Biochemist: The target is an AAA domain-containing protein from Cytophagales: MYDEAQELPLVWNKLLDYVQTSMGKRPDVQGMLFLVGVQELGRGNQFFSKEEKQDLMHIAICKVLSFSGYYELEFVDQDGWPHWKNIKKLPFLNILSQETLLKMHIIEYFRQEVLGDDFEQEIGYYPNEL

The starting minibinder is: MSIPTIIWIAKLLGINIPPLKEALSSPKGEKVKKLIEEKAKIVQKRFEDFLEERKSDEESRRRFSLSYLLPTASSKGARSRR

Predicted starting complex, target first:
């Protein structure tokens, strides 16, 4: 059971703790998007240019927001980069609400695409259940 | 490093060995685990470099903005590529 006002900061910080332990440094939101983008390409041993790092964050945002139907994968190009199409307008949100939206979807990415059933155990977050 | 974390590292590196979870639990699992842990240093370094580049680059220190990172129809590609 998820309560945005009270549980999001707790779950988010537990996830950052996990990433800090696993990757050696504590990320901000852009750092988390970088990791999502790297997983989507599967080329974590590649050197990325500054432009490519921006592109990684871009595809990461599209991927995580696709969980709510905002983006749909259109094609993957010859270099292996996914191209996303906006298919549903994002709600009008101030900057804080935009950040909250991304954090929620990044958490869901780690739950669905990274840790699966091990999510709560690995990040050390247990909701109020037995 | 836990098995779920090792699997995550493998995904980051594009290592497709299904079923990797079973391989890690097999008699050869320690060797597979050590190989992935050694390679993890590569992606950890890329992550560290990304974070450090942002701290040292004044443009990268600007506040986060979804409009800068989103593929919007009104600003498709032009601003993010300059």
């Amino acid at each position: 059971m998820y309560d945005e006002a009270q549980e999001l900061p707790l779950v988010w910080n537990k996830l950052l703790d996990y990433v800090q332990t696993s990757m050696g440094k504590r990320p901000d939101v852009q750092g988390m998007l970088f990791l999502v983008g790297v997983q989507e390409l599967g080329r974590g041993n590649q050197f990325f240019s500054k432009e490519e790092k921006q592109d990684l964050m871009h595809i990461a945002i599209c991927k995580v927001l696709s969980f709510s139907g905002y983006y749909e994968l259109e094609f993957v190009d010859q270099d292996g980069w996914p191209h996303w199409k906006n298919i549903k307008k994002l709600p009008f949100l101030n900057i804080l609400s935009q950040e909250t939206l991304l954090k929620m979807h990044i958490i869901e990415y780690f739950r669905q695409e990274v840790l699966g059933d091990d999510f709560e155990q690995e990040i050390g977050y247990y909701p109020n259940e037995l | 490093m836990s098995i779920p974390t090792i699997i995550w590292i493998a995904k980051l590196l594009g290592i497709n060995i299904p079923p990797l979870k079973e391989a890690l639990s097999s008699p050869k699992g320690e060797k597979v685990k050590k190989l992935i842990e050694e390679k993890a240093k590569i992606v950890q370094k890329r992550f560290e470099d990304f974070l450090e580049e942002r701290k040292s680059d004044e443009e990268s220190r600007r506040r986060f903005s979804l409009s800068y990172l989103l593929p919007t129809a009104s600003s498709k590609g032009a601003r993010s590529r300059r």

All structures and binding outcomes here are computed predictions, not measurements.

The first mutant has histidine in place of Thr5, asparagine in place of Ser60 and serine in place of Ala78. Only Thr5 has a steady contact, hydrogen-bonding to target Tyr18. Do you estimate that this strengthens, weakens or preserves binding?

Structural biologist: Preserves it, by this estimate. His5 bonds to target Ser22 instead, perhaps an even trade. The starting design stays.

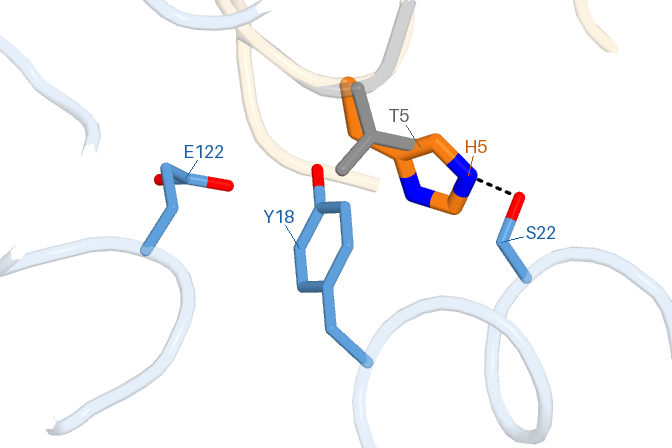
Histidine in place of Thr5 near target Tyr18, Ser22 and Glu122, with the old side chain gray, the new orange and target residues blue. Dashes in these pictures mark polar contacts in a single prediction; a bond that most other predictions lack is treated as absent in the text.

Biochemist: Take isoleucine in place of Leu12, tyrosine in place of Arg46 and methionine in place of Phe50. Leu12 touches target Met23, Val38 and Gln39; Arg46, target Gln46 and Phe47; Phe50, a target patch including Phe34 and Met57. Is binding predicted to strengthen or weaken?

Structural biologist: Predicted to weaken greatly. Target Met23, Val38, Phe47 and Met57 all lose those partners. Poorer hydrophobic packing may be responsible, though no mutation is isolated.

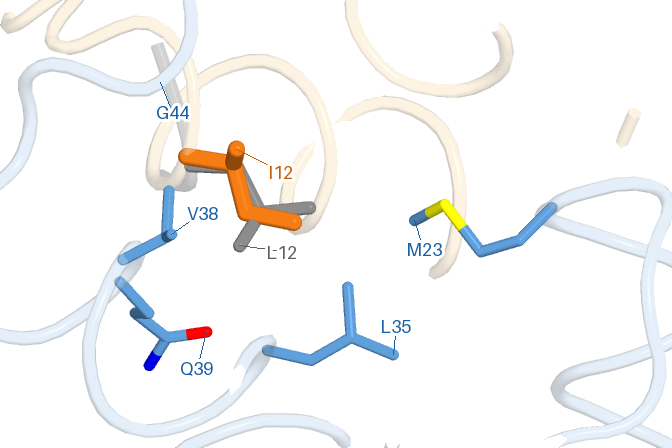
Isoleucine in place of Leu12, near target Met23, Val38 and Gln39.

Biochemist: Rate lysine in place of Arg46, with isoleucine in place of Leu66, which touches target Gln98 and Leu102: helps, hurts or neutral?

Structural biologist: Neutral, as modelled, so neither is kept. Lys46 preserves arginine's hydrogen bond to the backbone of target Gln46, which may suffice.

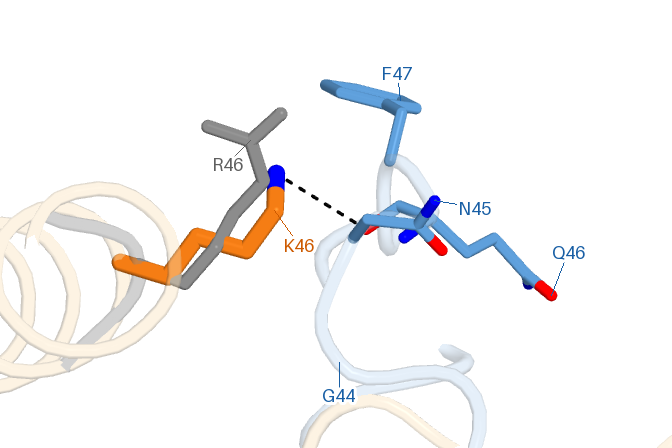
Lysine in place of Arg46, near target Gln46 and Phe47.

Biochemist: Binder Pro4 rests against target Asp118 and Glu122, while binder Leu35 has no steady partner. Would phenylalanine in place of Pro4 and glutamate in place of Leu35 improve our hit?

Structural biologist: No, the predicted change is lateral, and both are dropped. Phe4 adds target Leu115, but binder Ser2 loses its bond to target Glu122, possibly cancelling the gain.

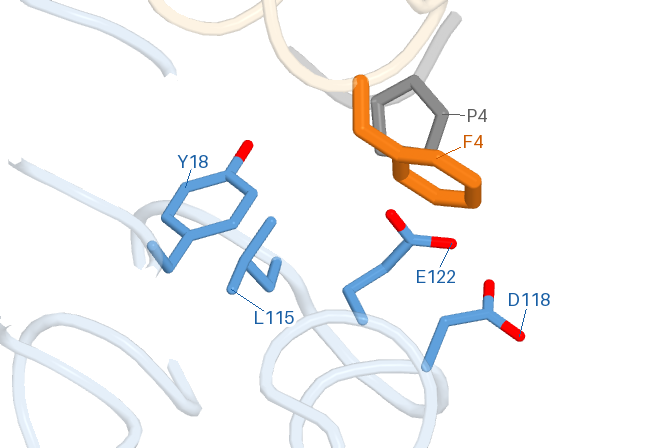
Phenylalanine in place of Pro4, near target Leu115, Asp118 and Glu122.

Biochemist: Consider alanine in place of Gly29, glutamate in place of Arg54 and glutamate in place of Pro71. Gly29 lacks steady contacts, Arg54 forms a salt bridge with target Asp28, and Pro71 touches target His58, Cys62 and Tyr71. Could this cost some grip?

Structural biologist: No, the predicted grip tightens greatly, and all three enter the best design so far. Their own contacts don't explain it: Ala29 and Glu71 make no steady ones, and Glu54 sits near the like-charged target Asp28. Binder Glu53 gains a salt bridge to target Lys50, so the benefit may be indirect.

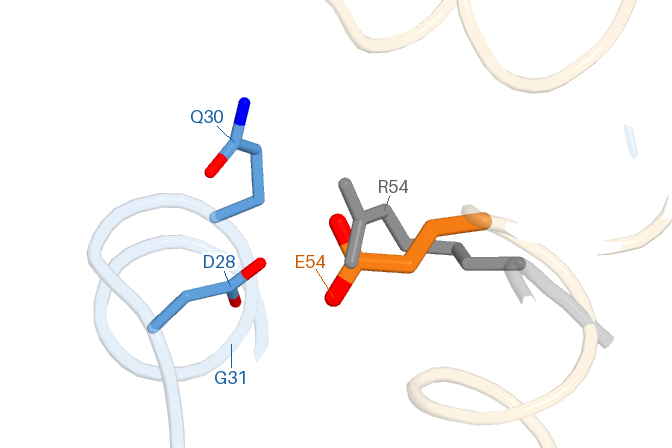
Glutamate in place of Arg54, near target Asp28 and Gln30.

Biochemist: On that design, what is your estimate for methionine in place of Val43, valine in place of Leu51 and threonine in place of Phe64? Val43 touches target Met23 and Gly44; Leu51, target Lys25 and Pro27; Phe64, target Lys50, Lys53, Gln54 and Met57.

Structural biologist: Binding weakens, by this estimate. Met43 adds target Val38, but the smaller Val51 and Thr64 give up most of their predecessors' packing, which probably costs more.

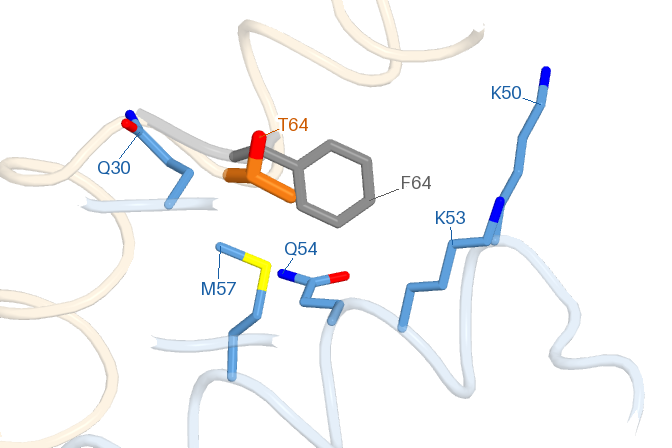
Threonine in place of Phe64, near target Lys50, Lys53, Gln54 and Met57.

Biochemist: Is binding predicted to strengthen or weaken with proline in place of Val43, glutamine in place of Glu54 and alanine in place of Ser74, which grazes target Tyr71?

Structural biologist: Neither; predicted binding stays about the same, and none carries forward. The like-charge pairing disappears and Ala74's backbone bonds to target Tyr71, perhaps offset by contacts lost at binder Leu12 and Leu13.

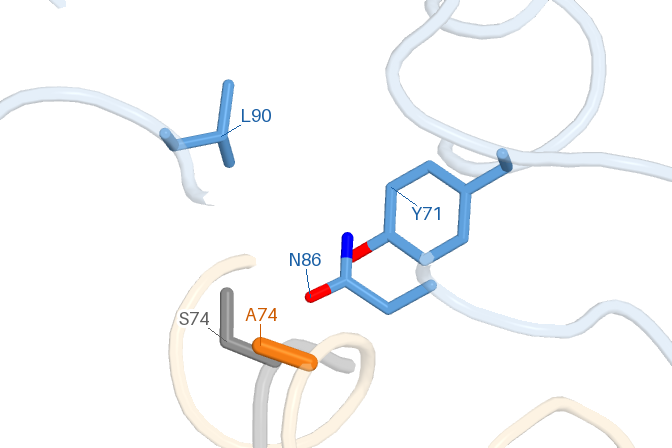
Alanine in place of Ser74, near target Tyr71, Asn86 and Leu90.

Biochemist: Rate methionine in place of Arg46, asparagine in place of Glu54 and methionine in place of Ser65. Arg46 still bonds to target Gln46, and Ser65 skims target Gln30.

Structural biologist: It hurts, in the prediction. Met46 reaches target Phe34, Val38 and Phe48, but its side chain cannot donate that hydrogen bond. This may matter, although the other mutations could contribute.

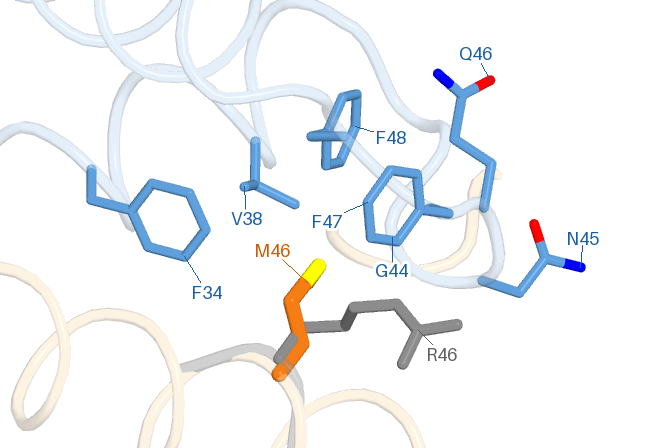
Methionine in place of Arg46, near target Phe34, Val38, Gln46 and Phe48.

Biochemist: Would leucine in place of Trp8, asparagine in place of Leu66 and tyrosine in place of Arg79 be an improvement? Trp8 covers a target patch including Tyr18, Met23 and Phe110, Leu66 touches target Val29 and Leu102, and Arg79 pairs with target Asp55 and Asp77.

Structural biologist: No, it's computed to be a lateral change, and isn't adopted. Leu8 retains only target Tyr18 and Met23, while Tyr79 spreads onto target His58 and Ile59, possibly compensating.

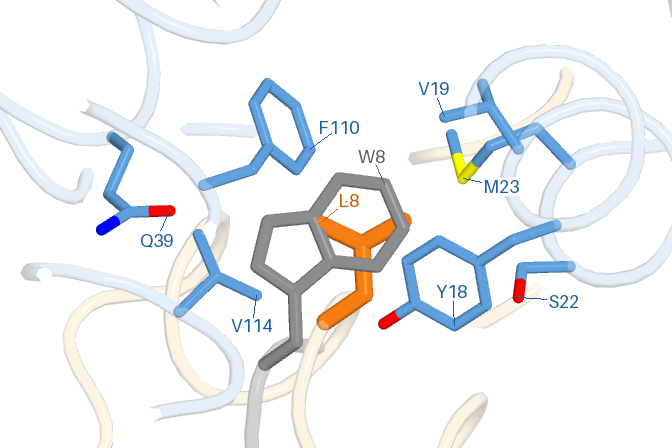
Leucine in place of Trp8, near target Tyr18, Met23 and Phe110.

Biochemist: Could leucine in place of Ile42, lysine in place of Glu54 and valine in place of Ser65 cost some grip? The old residues lie by target Asn45, Asp28 and Gln30, respectively.

Structural biologist: Yes, the modelled grip loosens, even though Lys54 forms a salt bridge with target Asp28. Binder Leu13 loses target Gly44 and Asn45, which might outweigh it.

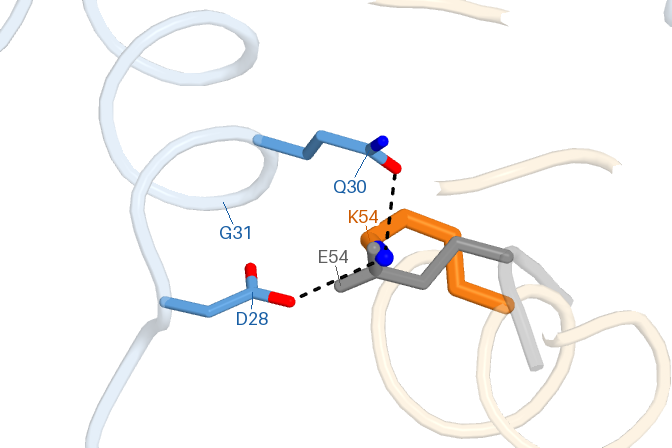
Lysine in place of Glu54, near target Asp28 and Gln30.

Biochemist: What is your estimate for tryptophan in place of Arg63 and methionine in place of Leu69? Arg63 touches target Lys50 and bonds to target Gln54; Leu69 nestles against target Met57, His58 and Ile61.

Structural biologist: Binding is expected to weaken. Trp63 finds no steady partner, and Met69 trades target His58 for Gln30. Either could explain it.

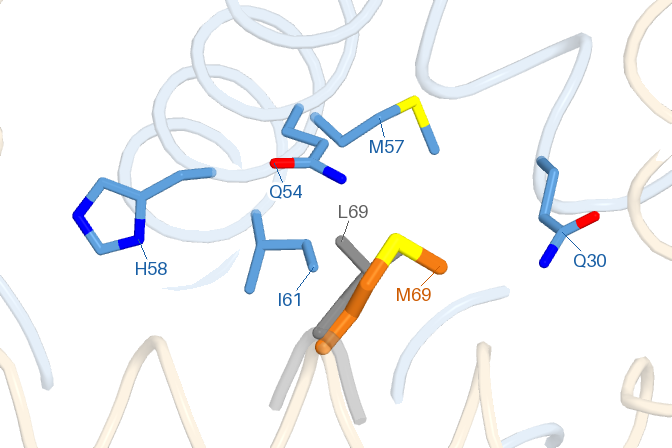
Methionine in place of Leu69, near target Met57, His58 and Ile61.

Biochemist: Is binding predicted to strengthen or weaken with glutamine in place of Glu54, beside target Asp28, and histidine in place of Phe64, against the target helix carrying Met57?

Structural biologist: Neither; the prediction is about level, so the best design so far stands. His64 packs less widely but keeps target Met57, and removing the charge at binder position 54 may compensate.

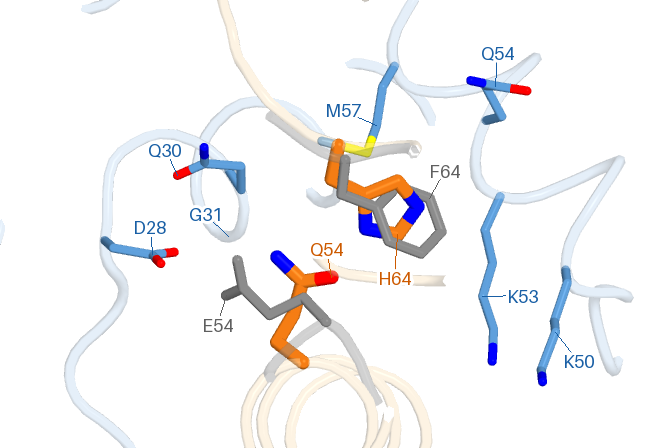
Histidine in place of Phe64 and glutamine in place of Glu54, near target Asp28, Gln30 and Met57.

Biochemist: Rate histidine in place of Phe50, which touches target Gln30, Gly31, Phe34 and Met57, with tyrosine in place of Arg63, the partner of target Lys50 and Gln54.

Structural biologist: Neutral by prediction, and not retained. His50 still covers target Phe34 and Met57, and Tyr63, unlike tryptophan, keeps arginine's partners, so both seem adequate substitutes.

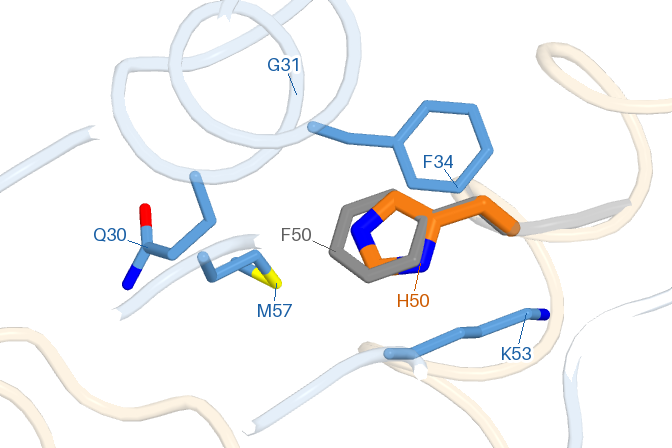
Histidine in place of Phe50, near target Phe34, Lys53 and Met57.

Biochemist: Would our hit improve with leucine in place of Phe50 and serine in place of Thr72, which hydrogen-bonds to target His58?

Structural biologist: No, another predicted lateral change, also set aside. Ser72 touches target His58 without the bond. Leu50 holds target Phe34 and Met57, suggesting that this patch doesn't require a ring.

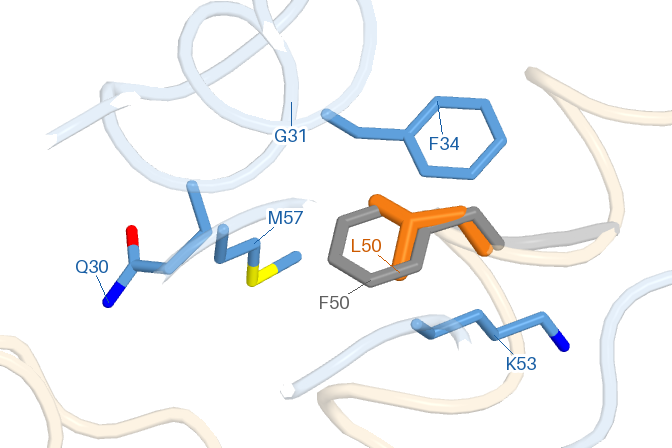
Leucine in place of Phe50, near target Phe34, Lys53 and Met57.

Biochemist: Could the grip suffer from glutamine in place of Phe50, on that same patch, and phenylalanine in place of Leu12, which touches target Val38 and Gln39?

Structural biologist: Yes, the predicted grip loosens greatly. Polar Gln50 loses target Met57, while Phe12 gains contacts but may crowd its site. Both large setbacks alter binder positions 12 and 50 together, so their effects can't be separated.

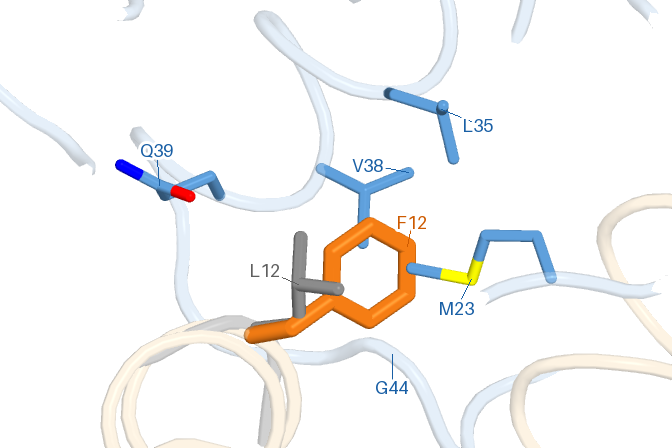
Phenylalanine in place of Leu12, near target Leu35, Val38 and Gln39.

Biochemist: What is your estimate for phenylalanine in place of Gln44 and asparagine in place of Ser60? Gln44 touches target Met23 and bonds to the backbone of target Ser22; Ser60 bonds to target Lys50.

Structural biologist: Binding strengthens, by this estimate, and both are kept. Phe44 loses the bond but lies against target Met23, plausibly a good hydrophobic match. Asn60 keeps its bond and adds packing, and binder Glu48 gains a salt bridge to target Lys25. Neither mutation earns sole credit.

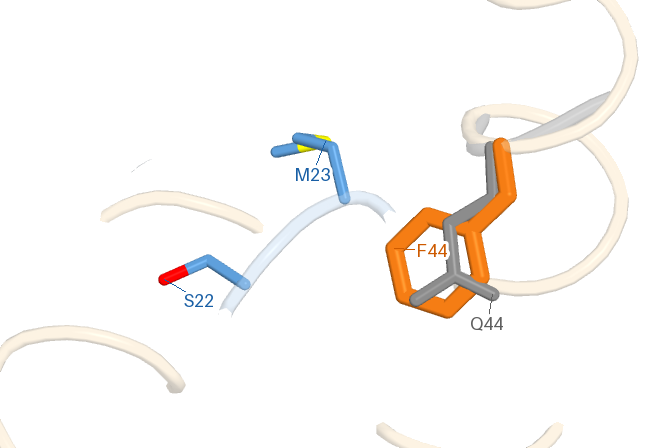
Phenylalanine in place of Gln44, near target Ser22 and Met23.

Biochemist: Which design is best overall?

Structural biologist: The one carrying Ala29, Phe44, Glu54, Asn60 and Glu71, predicted to bind far better than the start, with a confidently modelled interface: MSIPTIIWIAKLLGINIPPLKEALSSPKAEKVKKLIEEKAKIVFKRFEDFLEEEKSDEENRRRFSLSYLLETASSKGARSRR

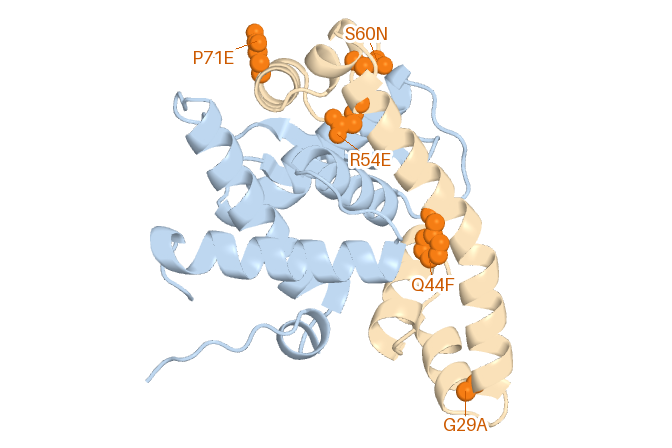
The final complex, with the target pale blue, the binder pale orange and side chains that differ from the start as orange spheres.

Biochemist: What does this target want from a binder?

Structural biologist: The predictions favor hydrophobic coverage: binder Trp8, Phe44 and Phe47 around target Met23, Leu12 against target Val38, Leu51 against target Pro27, and Phe50, Phe64 and Leu69 around target Met57. Binder position 50 also tolerates leucine or histidine. They favor hydrogen-bond donors too, with arginine or lysine at binder position 46 and arginine or tyrosine at 63.

Because the mutations come in groups, the warnings are tentative. The predictions disfavor binders with Leu12 replaced, methionine or glutamine at 50, small side chains at both 51 and 64, methionine at 46, or tryptophan at 63. A salt bridge to target Asp28 appears unnecessary.